# Mutating a minibinder against a Paenibacillus recombinase

The starting design was an 81-residue minibinder that laid three strands and a helix against a largely helical site. Its target was a resolvase/invertase-type recombinase catalytic domain-containing protein from Paenibacillus, possibly just one domain of it.

Target sequence: MIMGIRIKASGDFIDLLALNMVGGQVTEGKHPRFAFRSDIQRNRYNEIRKRLKGGESLESIARSDTKA

Starting design: SFSVRLIEEGGRYILLIEYEEEDGTMKVDEYEFKSFSSVRLFLKARAKGMRRDGYSKKETLSEMKANYPEFADEVEEIVNQ

Here is the predicted structure of the unmutated complex.
Amino acid sequence: MIMGIRIKASGDFIDLLALNMVGGQVTEGKHPRFAFRSDIQRNRYNEIRKRLKGGESLESIARSDTKA
Amino acid sequence: SFSVRLIEEGGRYILLIEYEEEDGTMKVDEYEFKSFSSVRLFLKARAKGMRRDGYSKKETLSEMKANYPEFADEVEEIVNQ
């Protein structure tokens, strides 16, 4: 059995952009949550959101992601 | 609810992000890419990220085509590299 990782959802544009970049989901219901398949995906979300909030462009982040 | 659309409009490339707040209010935000090259870079990063997260090539292709249907040909090319 694989359990998803869920955190408090956010309506902030940067958070939603980061969520989309890693392929995270938003749960349905009265109190939606951000949901991730794995710790890897959740950690990538946090990294990307921090970089975007720090002023780094989406293109810069995408470029670094493609070098690995 | 949460939805994302990647569209091309008059030579401009836009990521539309829609989010429904708990009170039913819809938020719509836009991110405009600088060029088609930037879009391809975004899609490539997305595909690599999914593979890194443990998605198979088939799963990656299926999900990305569903999320970016207007760019399905680009997704196919990128994922099958």
């Amino acid at each position: 059995m694989i359990m998803g990782i869920r955190i408090k959802a956010s309506g902030d544009f940067i958070d939603l952009l980061a969520l989309n970049m890693v392929g995270g989901q938003v749960t349905e219901g009265k109190h939606p949550r951000f949901a991730f398949r794995s710790d890897i995906q959740r950690n990538r979300y946090n990294e990307i959101r921090k970089r975007l909030k720090g002023g780094e462009s989406l293109e810069s982040i995408a470029r670094s992601d493609t070098k690995a | 609810s949460f939805s994302v659309r990647l569209i091309e409009e008059g030579g401009r490339y836009i990521l539309l992000i829609e989010y429904e707040e708990e009170d039913g209010t819809m938020k719509v935000d836009e991110y405009e890419f600088k060029s088609f090259s930037s879009v391809r870079l975004f899609l490539k990063a997305r595909a690599k990220g999914m593979r890194r997260d443990g998605y198979s090539k088939k799963e990656t292709l299926s999900e990305m085509k569903a999320n970016y249907p207007e760019f399905a040909d680009e997704v196919e090319e990128i994922v099958n590299q």

From the binder's strands, Phe2, Val4, Ile17 and Tyr19 covered a patch that included target Phe13, Leu16, Leu17 and Asn20. Its first helix ran along the target from Leu58 to Thr66 and also reached Met21 and Gln41. All structures and binding outcomes here came from computation, not measurement.

Each round mutated the parent sequence, meaning the best design up to that point.

## Round 1: methionine in place of Leu15

Leu15, on the binder's second strand, only grazed target Leu17 and Asn20. The methionine version was predicted to bind more tightly and became the parent sequence. Met15 settled against Leu17, probably because its longer, flexible side chain could reach that hydrophobic surface.

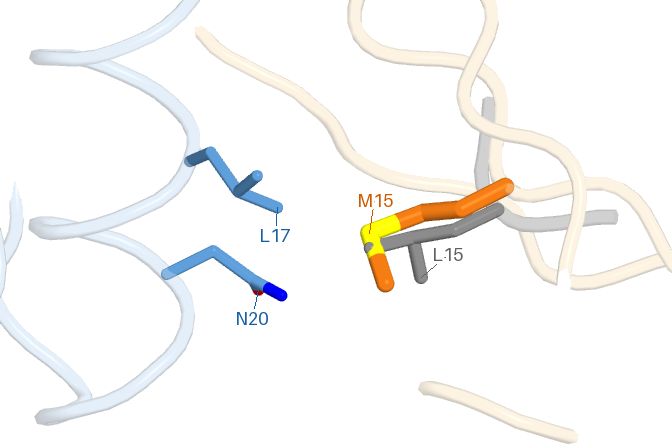
Methionine (orange) in place of Leu15 (gray), with target Leu17 and Asn20 in blue. Only one of the repeated predictions is pictured each time, with dashes for its possible hydrogen bonds; the text goes by what most predictions agree on, which may be fewer bonds.

## Round 2: asparagine in place of Phe42

Phe42, in the binder's first helix, rested on target Leu58. Asparagine performed about the same in silico and was not kept. It made little contact, but gains elsewhere, including a salt bridge from binder Lys34 to target Glu59, may have compensated.

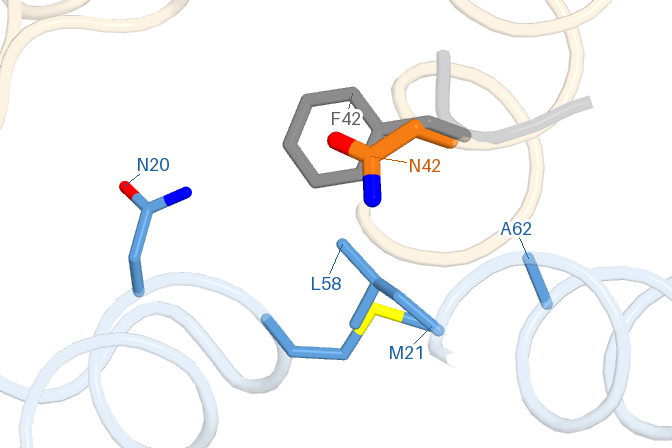
Asparagine in place of Phe42, with target Asn20, Met21, Leu58 and Ala62.

## Round 3: glycine in place of Asp29

Asp29, on the binder's third strand, lay against target Phe13. Glycine outperformed it in silico and was carried forward. Gly29 hardly reached Phe13, so the benefit may have come from removing a charge beside a hydrophobic ring. Binder Glu22 also shifted from target Pro32 to Lys30 and His31.

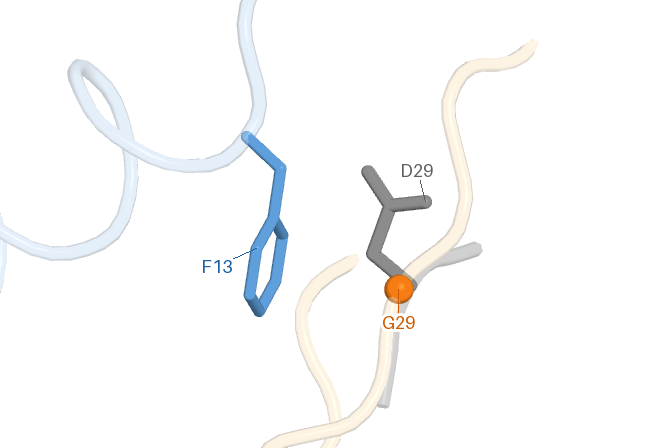
Glycine in place of Asp29, with target Phe13.

## Round 4: arginine in place of Leu41

From the binder's first helix, Leu41 contacted target Glu59, Ala62, Arg63 and Thr66. The mutant was predicted to bind more weakly and was dropped. Arg41 retained only Ala62 and Arg63, and its positive charge close to Arg63 was probably repulsive.

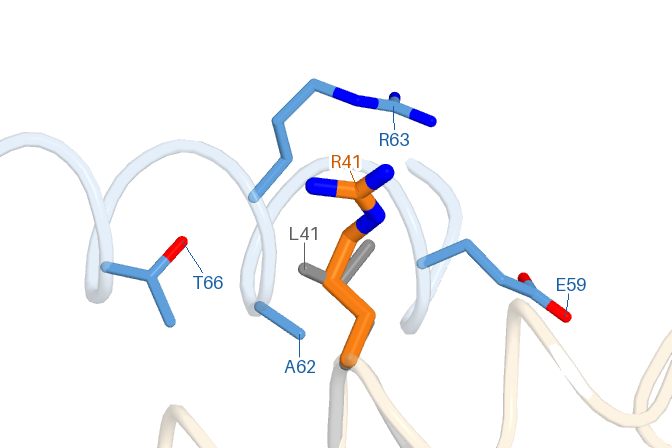
Arginine in place of Leu41, with target Glu59, Ala62, Arg63 and Thr66.

## Round 5: methionine in place of Tyr68

Tyr68, in a binder loop, lightly brushed target Asn20. Methionine underperformed in silico, so tyrosine stayed. Met68 found no stable target contact, and binder Arg46 came off target Met21, suggesting a partly indirect effect.

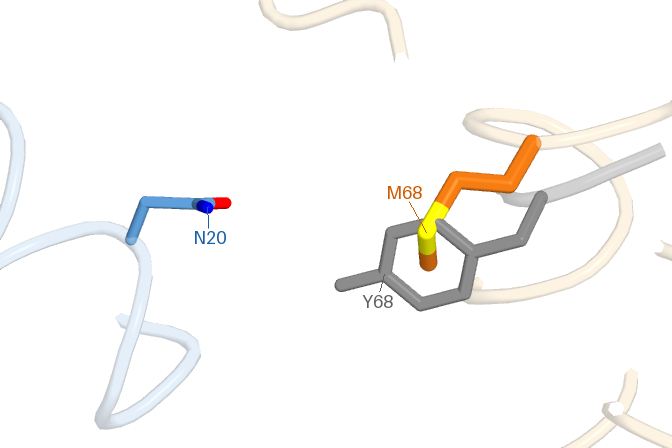
Methionine in place of Tyr68, with target Asn20.

## Round 6: threonine in place of Tyr68

This mutation swapped the same tyrosine near target Asn20 for a small polar residue. Predicted binding was weaker, and the parent sequence stood. Thr68 made no lasting target contact, so a hydroxyl without the ring's reach or bulk was apparently insufficient.

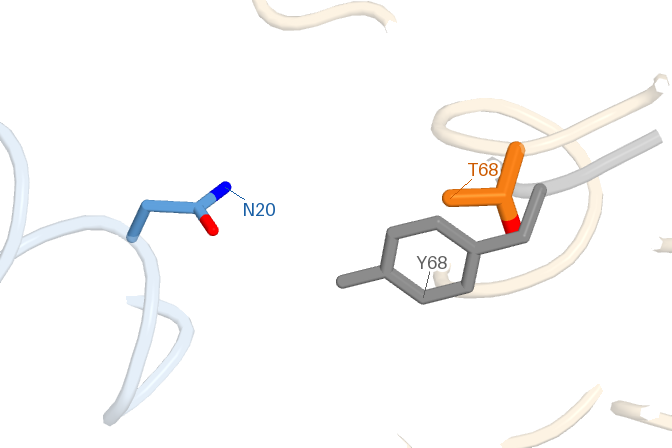
Threonine in place of Tyr68, with target Asn20.

## Round 7: lysine in place of Arg52

Arg52, in the binder's first helix, hydrogen-bonded to the backbone of target Asp65. The lysine version was predicted to bind far more weakly and was discarded. Lys52 kept the charge but only skimmed target Ile40, Asp65 and Ala68. The lost hydrogen bond may have contributed, as may lost packing between binder Arg46 and target Met21.

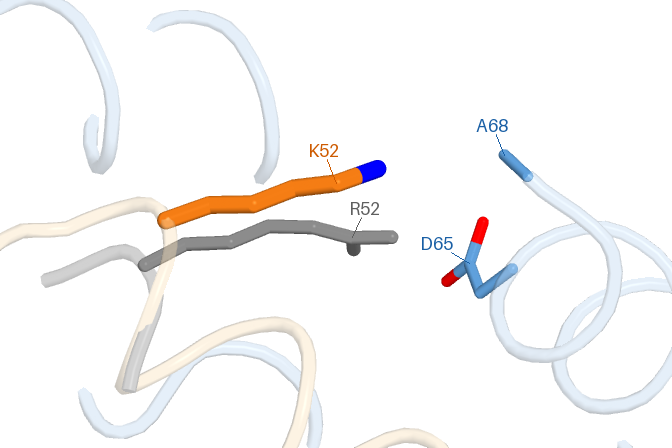
Lysine in place of Arg52, with target Asp65 and Ala68.

## Round 8: glutamine in place of Lys44

Lys44, in the same binder helix, had marginal contact with target Thr66. Glutamine left predicted binding essentially unchanged and was not adopted. It touched Thr66 just as lightly, which suggested that little depended on this charge.

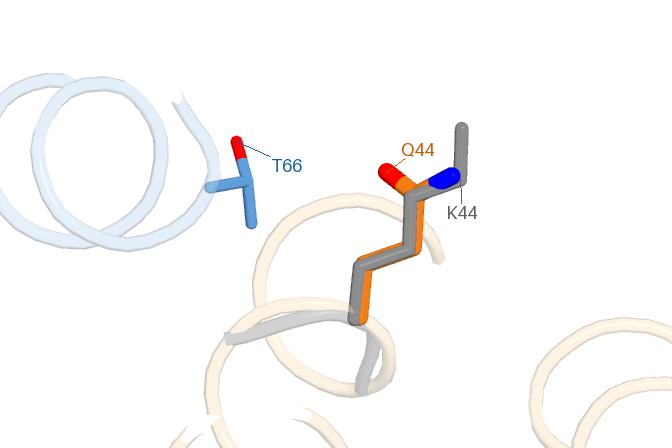
Glutamine in place of Lys44, with target Thr66.

## Round 9: alanine in place of Asp53

Asp53, at the end of the binder's first helix, hydrogen-bonded to target Gln41. Alanine outperformed it in silico and joined the parent sequence.

Ala53 packed against Gln41 and formed a backbone hydrogen bond with target Ser38. Binder Ala45 now met target Asp65, and binder Arg46 gained hydrogen bonds to target Asn20, although some other contacts were lost. A small, uncharged, helix-friendly residue may have let the helix seat better.

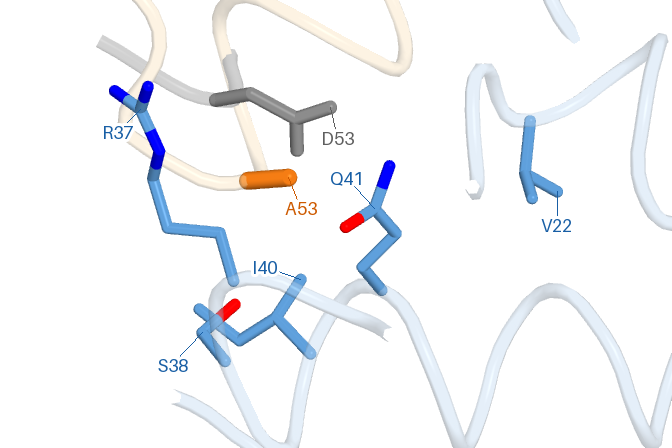
Alanine in place of Asp53, with target Val22, Arg37, Ser38, Ile40 and Gln41.

## Round 10: aspartate in place of Glu21

Glu21, on the binder's second strand, only just reached target Gly11. Aspartate came out about level in silico, so glutamate remained. The shorter side chain had no persistent target contact, but there was probably little to lose.

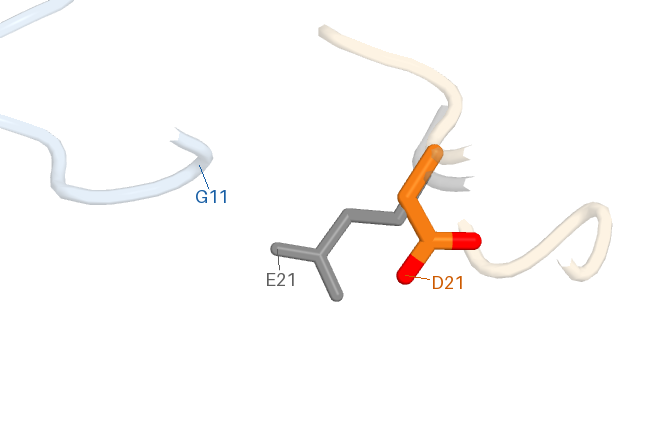
Aspartate in place of Glu21, with target Gly11.

## Round 11: leucine in place of Glu30

Glu30, on the binder's third strand, made glancing contact with target Phe13. The mutant was predicted to bind about as tightly and was set aside. Leu30 engaged the ring no better, so its hydrophobicity apparently went unused.

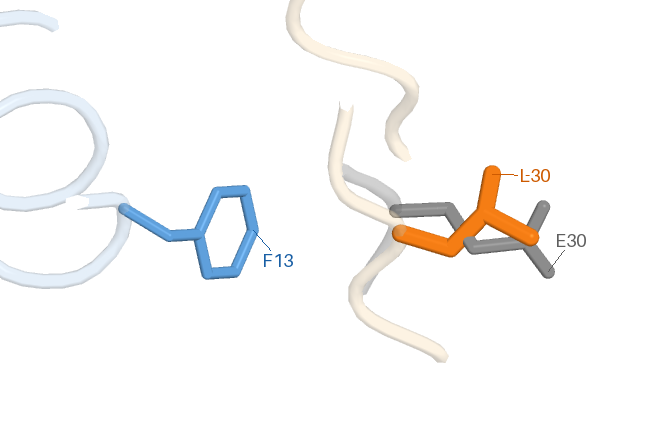
Leucine in place of Glu30, with target Phe13.

## Round 12: asparagine in place of Arg46

Arg46, in the binder's first helix, hydrogen-bonded to the side chain and backbone of target Asn20 and lay against Met21 and Gly23. Asparagine underperformed in silico and was rejected. It bonded to the backbones of Asn20 and Met21, but seemed too short to reproduce arginine's packing and side-chain hydrogen bond.

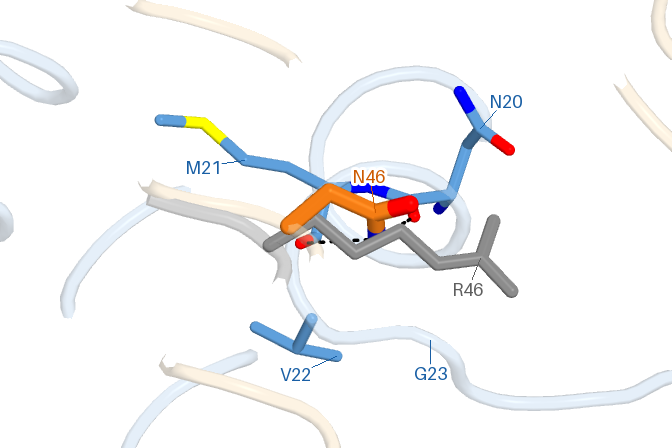
Asparagine in place of Arg46, with target Asn20, Met21, Val22 and Gly23.

## Round 13: histidine in place of Arg46

Here a ring replaced the arginine that spanned target Asn20, Met21 and Gly23. This design was predicted to bind far more weakly, so arginine stayed. His46 held on to Gly23 alone, and losing both the Asn20 hydrogen bonds and the Met21 packing plausibly explained the large drop.

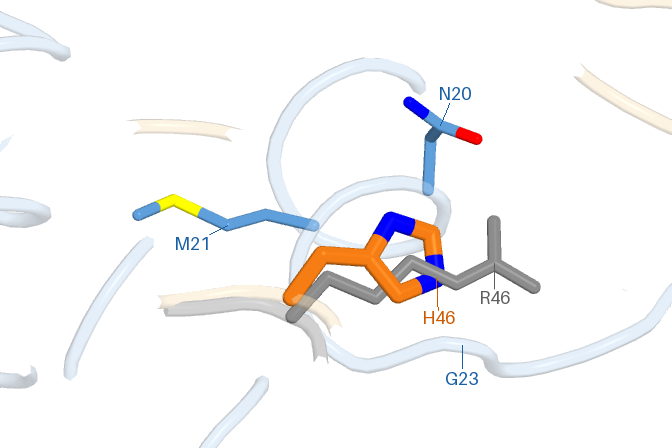
Histidine in place of Arg46, with target Asn20, Met21 and Gly23.

## Round 14: tryptophan in place of Arg52

In the current parent sequence, binder Arg52 merely brushed target Ile40 and Ala68, without its earlier backbone hydrogen bond. Tryptophan roughly matched it in silico and was not retained. Trp52 leaned on Ile40, perhaps offsetting lost contact between binder Ala45 and target Asp65. Lysine had been tested in a different parent sequence, so the two results were not directly comparable.

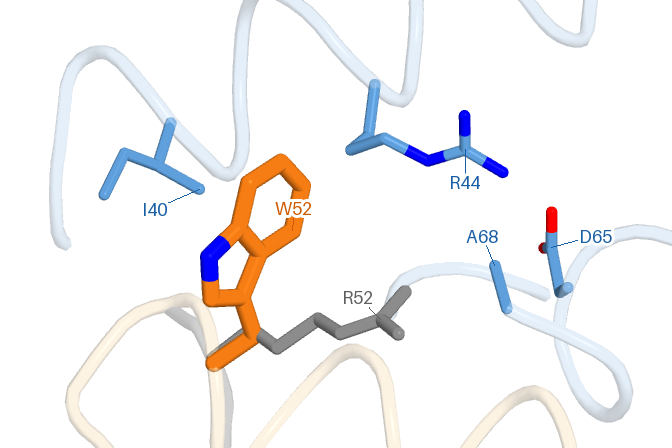
Tryptophan in place of Arg52, with target Ile40, Arg44, Asp65 and Ala68.

## Round 15: leucine in place of Ile17

Ile17, on the binder's second strand, sat on target Phe13, Leu16 and Leu17. Predicted binding hardly moved with leucine, and isoleucine was kept. The new side chain covered the same patch and added target Asn20, while binder Tyr31 left Phe13. Either isomer seemed to suit this hydrophobic surface.

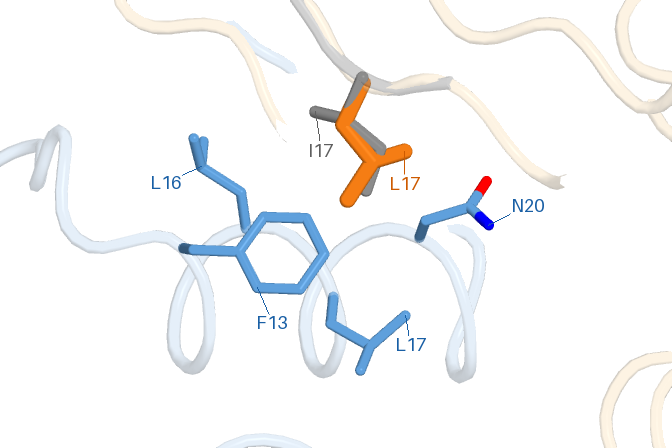
Leucine in place of Ile17, with target Phe13, Leu16, Leu17 and Asn20.

## Round 16: leucine in place of Tyr68

By now, binder Tyr68 was hydrogen-bonded to target Asn20. Leucine underperformed in silico and was dropped. Its side chain could not form that bond and made no consistent target contact. As with methionine and threonine, the likely shortfall was the lack of a long, rigid side chain with a polar tip.

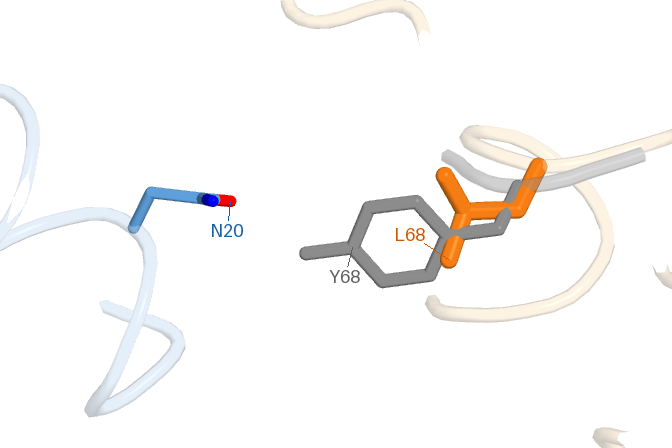
Leucine in place of Tyr68, with target Asn20.

## Round 17: glutamate in place of Arg46

This mutation reversed the charge of the binder residue contacting target Asn20, Met21 and Gly23. The result was predicted to bind more weakly and was not kept. Glu46 retained only the Met21 packing, probably because a carboxylate cannot donate hydrogen bonds as arginine does.

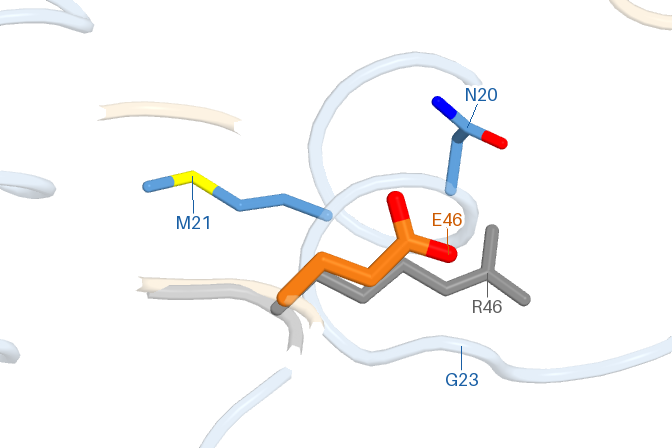
Glutamate in place of Arg46, with target Asn20, Met21 and Gly23.

## The resulting design and what the predictions favored

The best design carried methionine in place of Leu15, glycine in place of Asp29 and alanine in place of Asp53. It was predicted to bind far more tightly than the starting design, with a confidently modelled interface.

Final design: SFSVRLIEEGGRYIMLIEYEEEDGTMKVGEYEFKSFSSVRLFLKARAKGMRRAGYSKKETLSEMKANYPEFADEVEEIVNQ

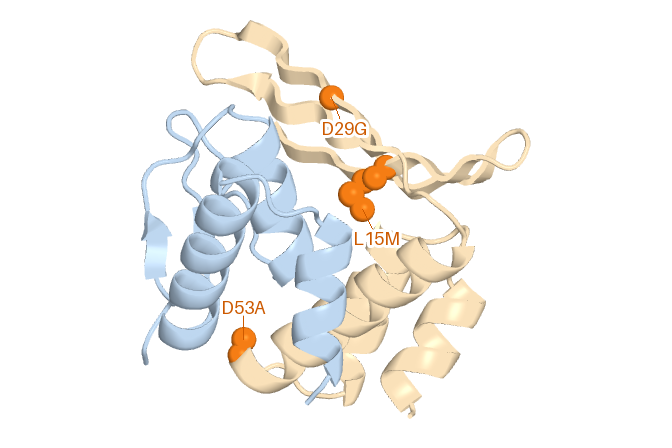
The final complex, with the target in pale blue, the binder in pale orange and the mutations at positions 15, 29 and 53 as orange spheres.

On the binder's strands, the predictions favored hydrophobic cover for target Phe13, Leu16 and Leu17: methionine at 15 and isoleucine or leucine at 17, alongside the untested Phe2, Tyr19 and Tyr31. At binder positions 29 and 53, they preferred small neutral residues to aspartate.

Around target Asn20, they favored the long, hydrogen-bonding side chains of binder Arg46 and Tyr68, where every replacement tried underperformed in silico. Binder positions 21, 30, 42 and 44 each tolerated the one mutation tested, and 52 tolerated tryptophan. The changes to avoid, by these predictions, were replacing Arg46 or Tyr68, putting a positive charge at 41 beside target Arg63, and treating lysine as a safe substitute for Arg52.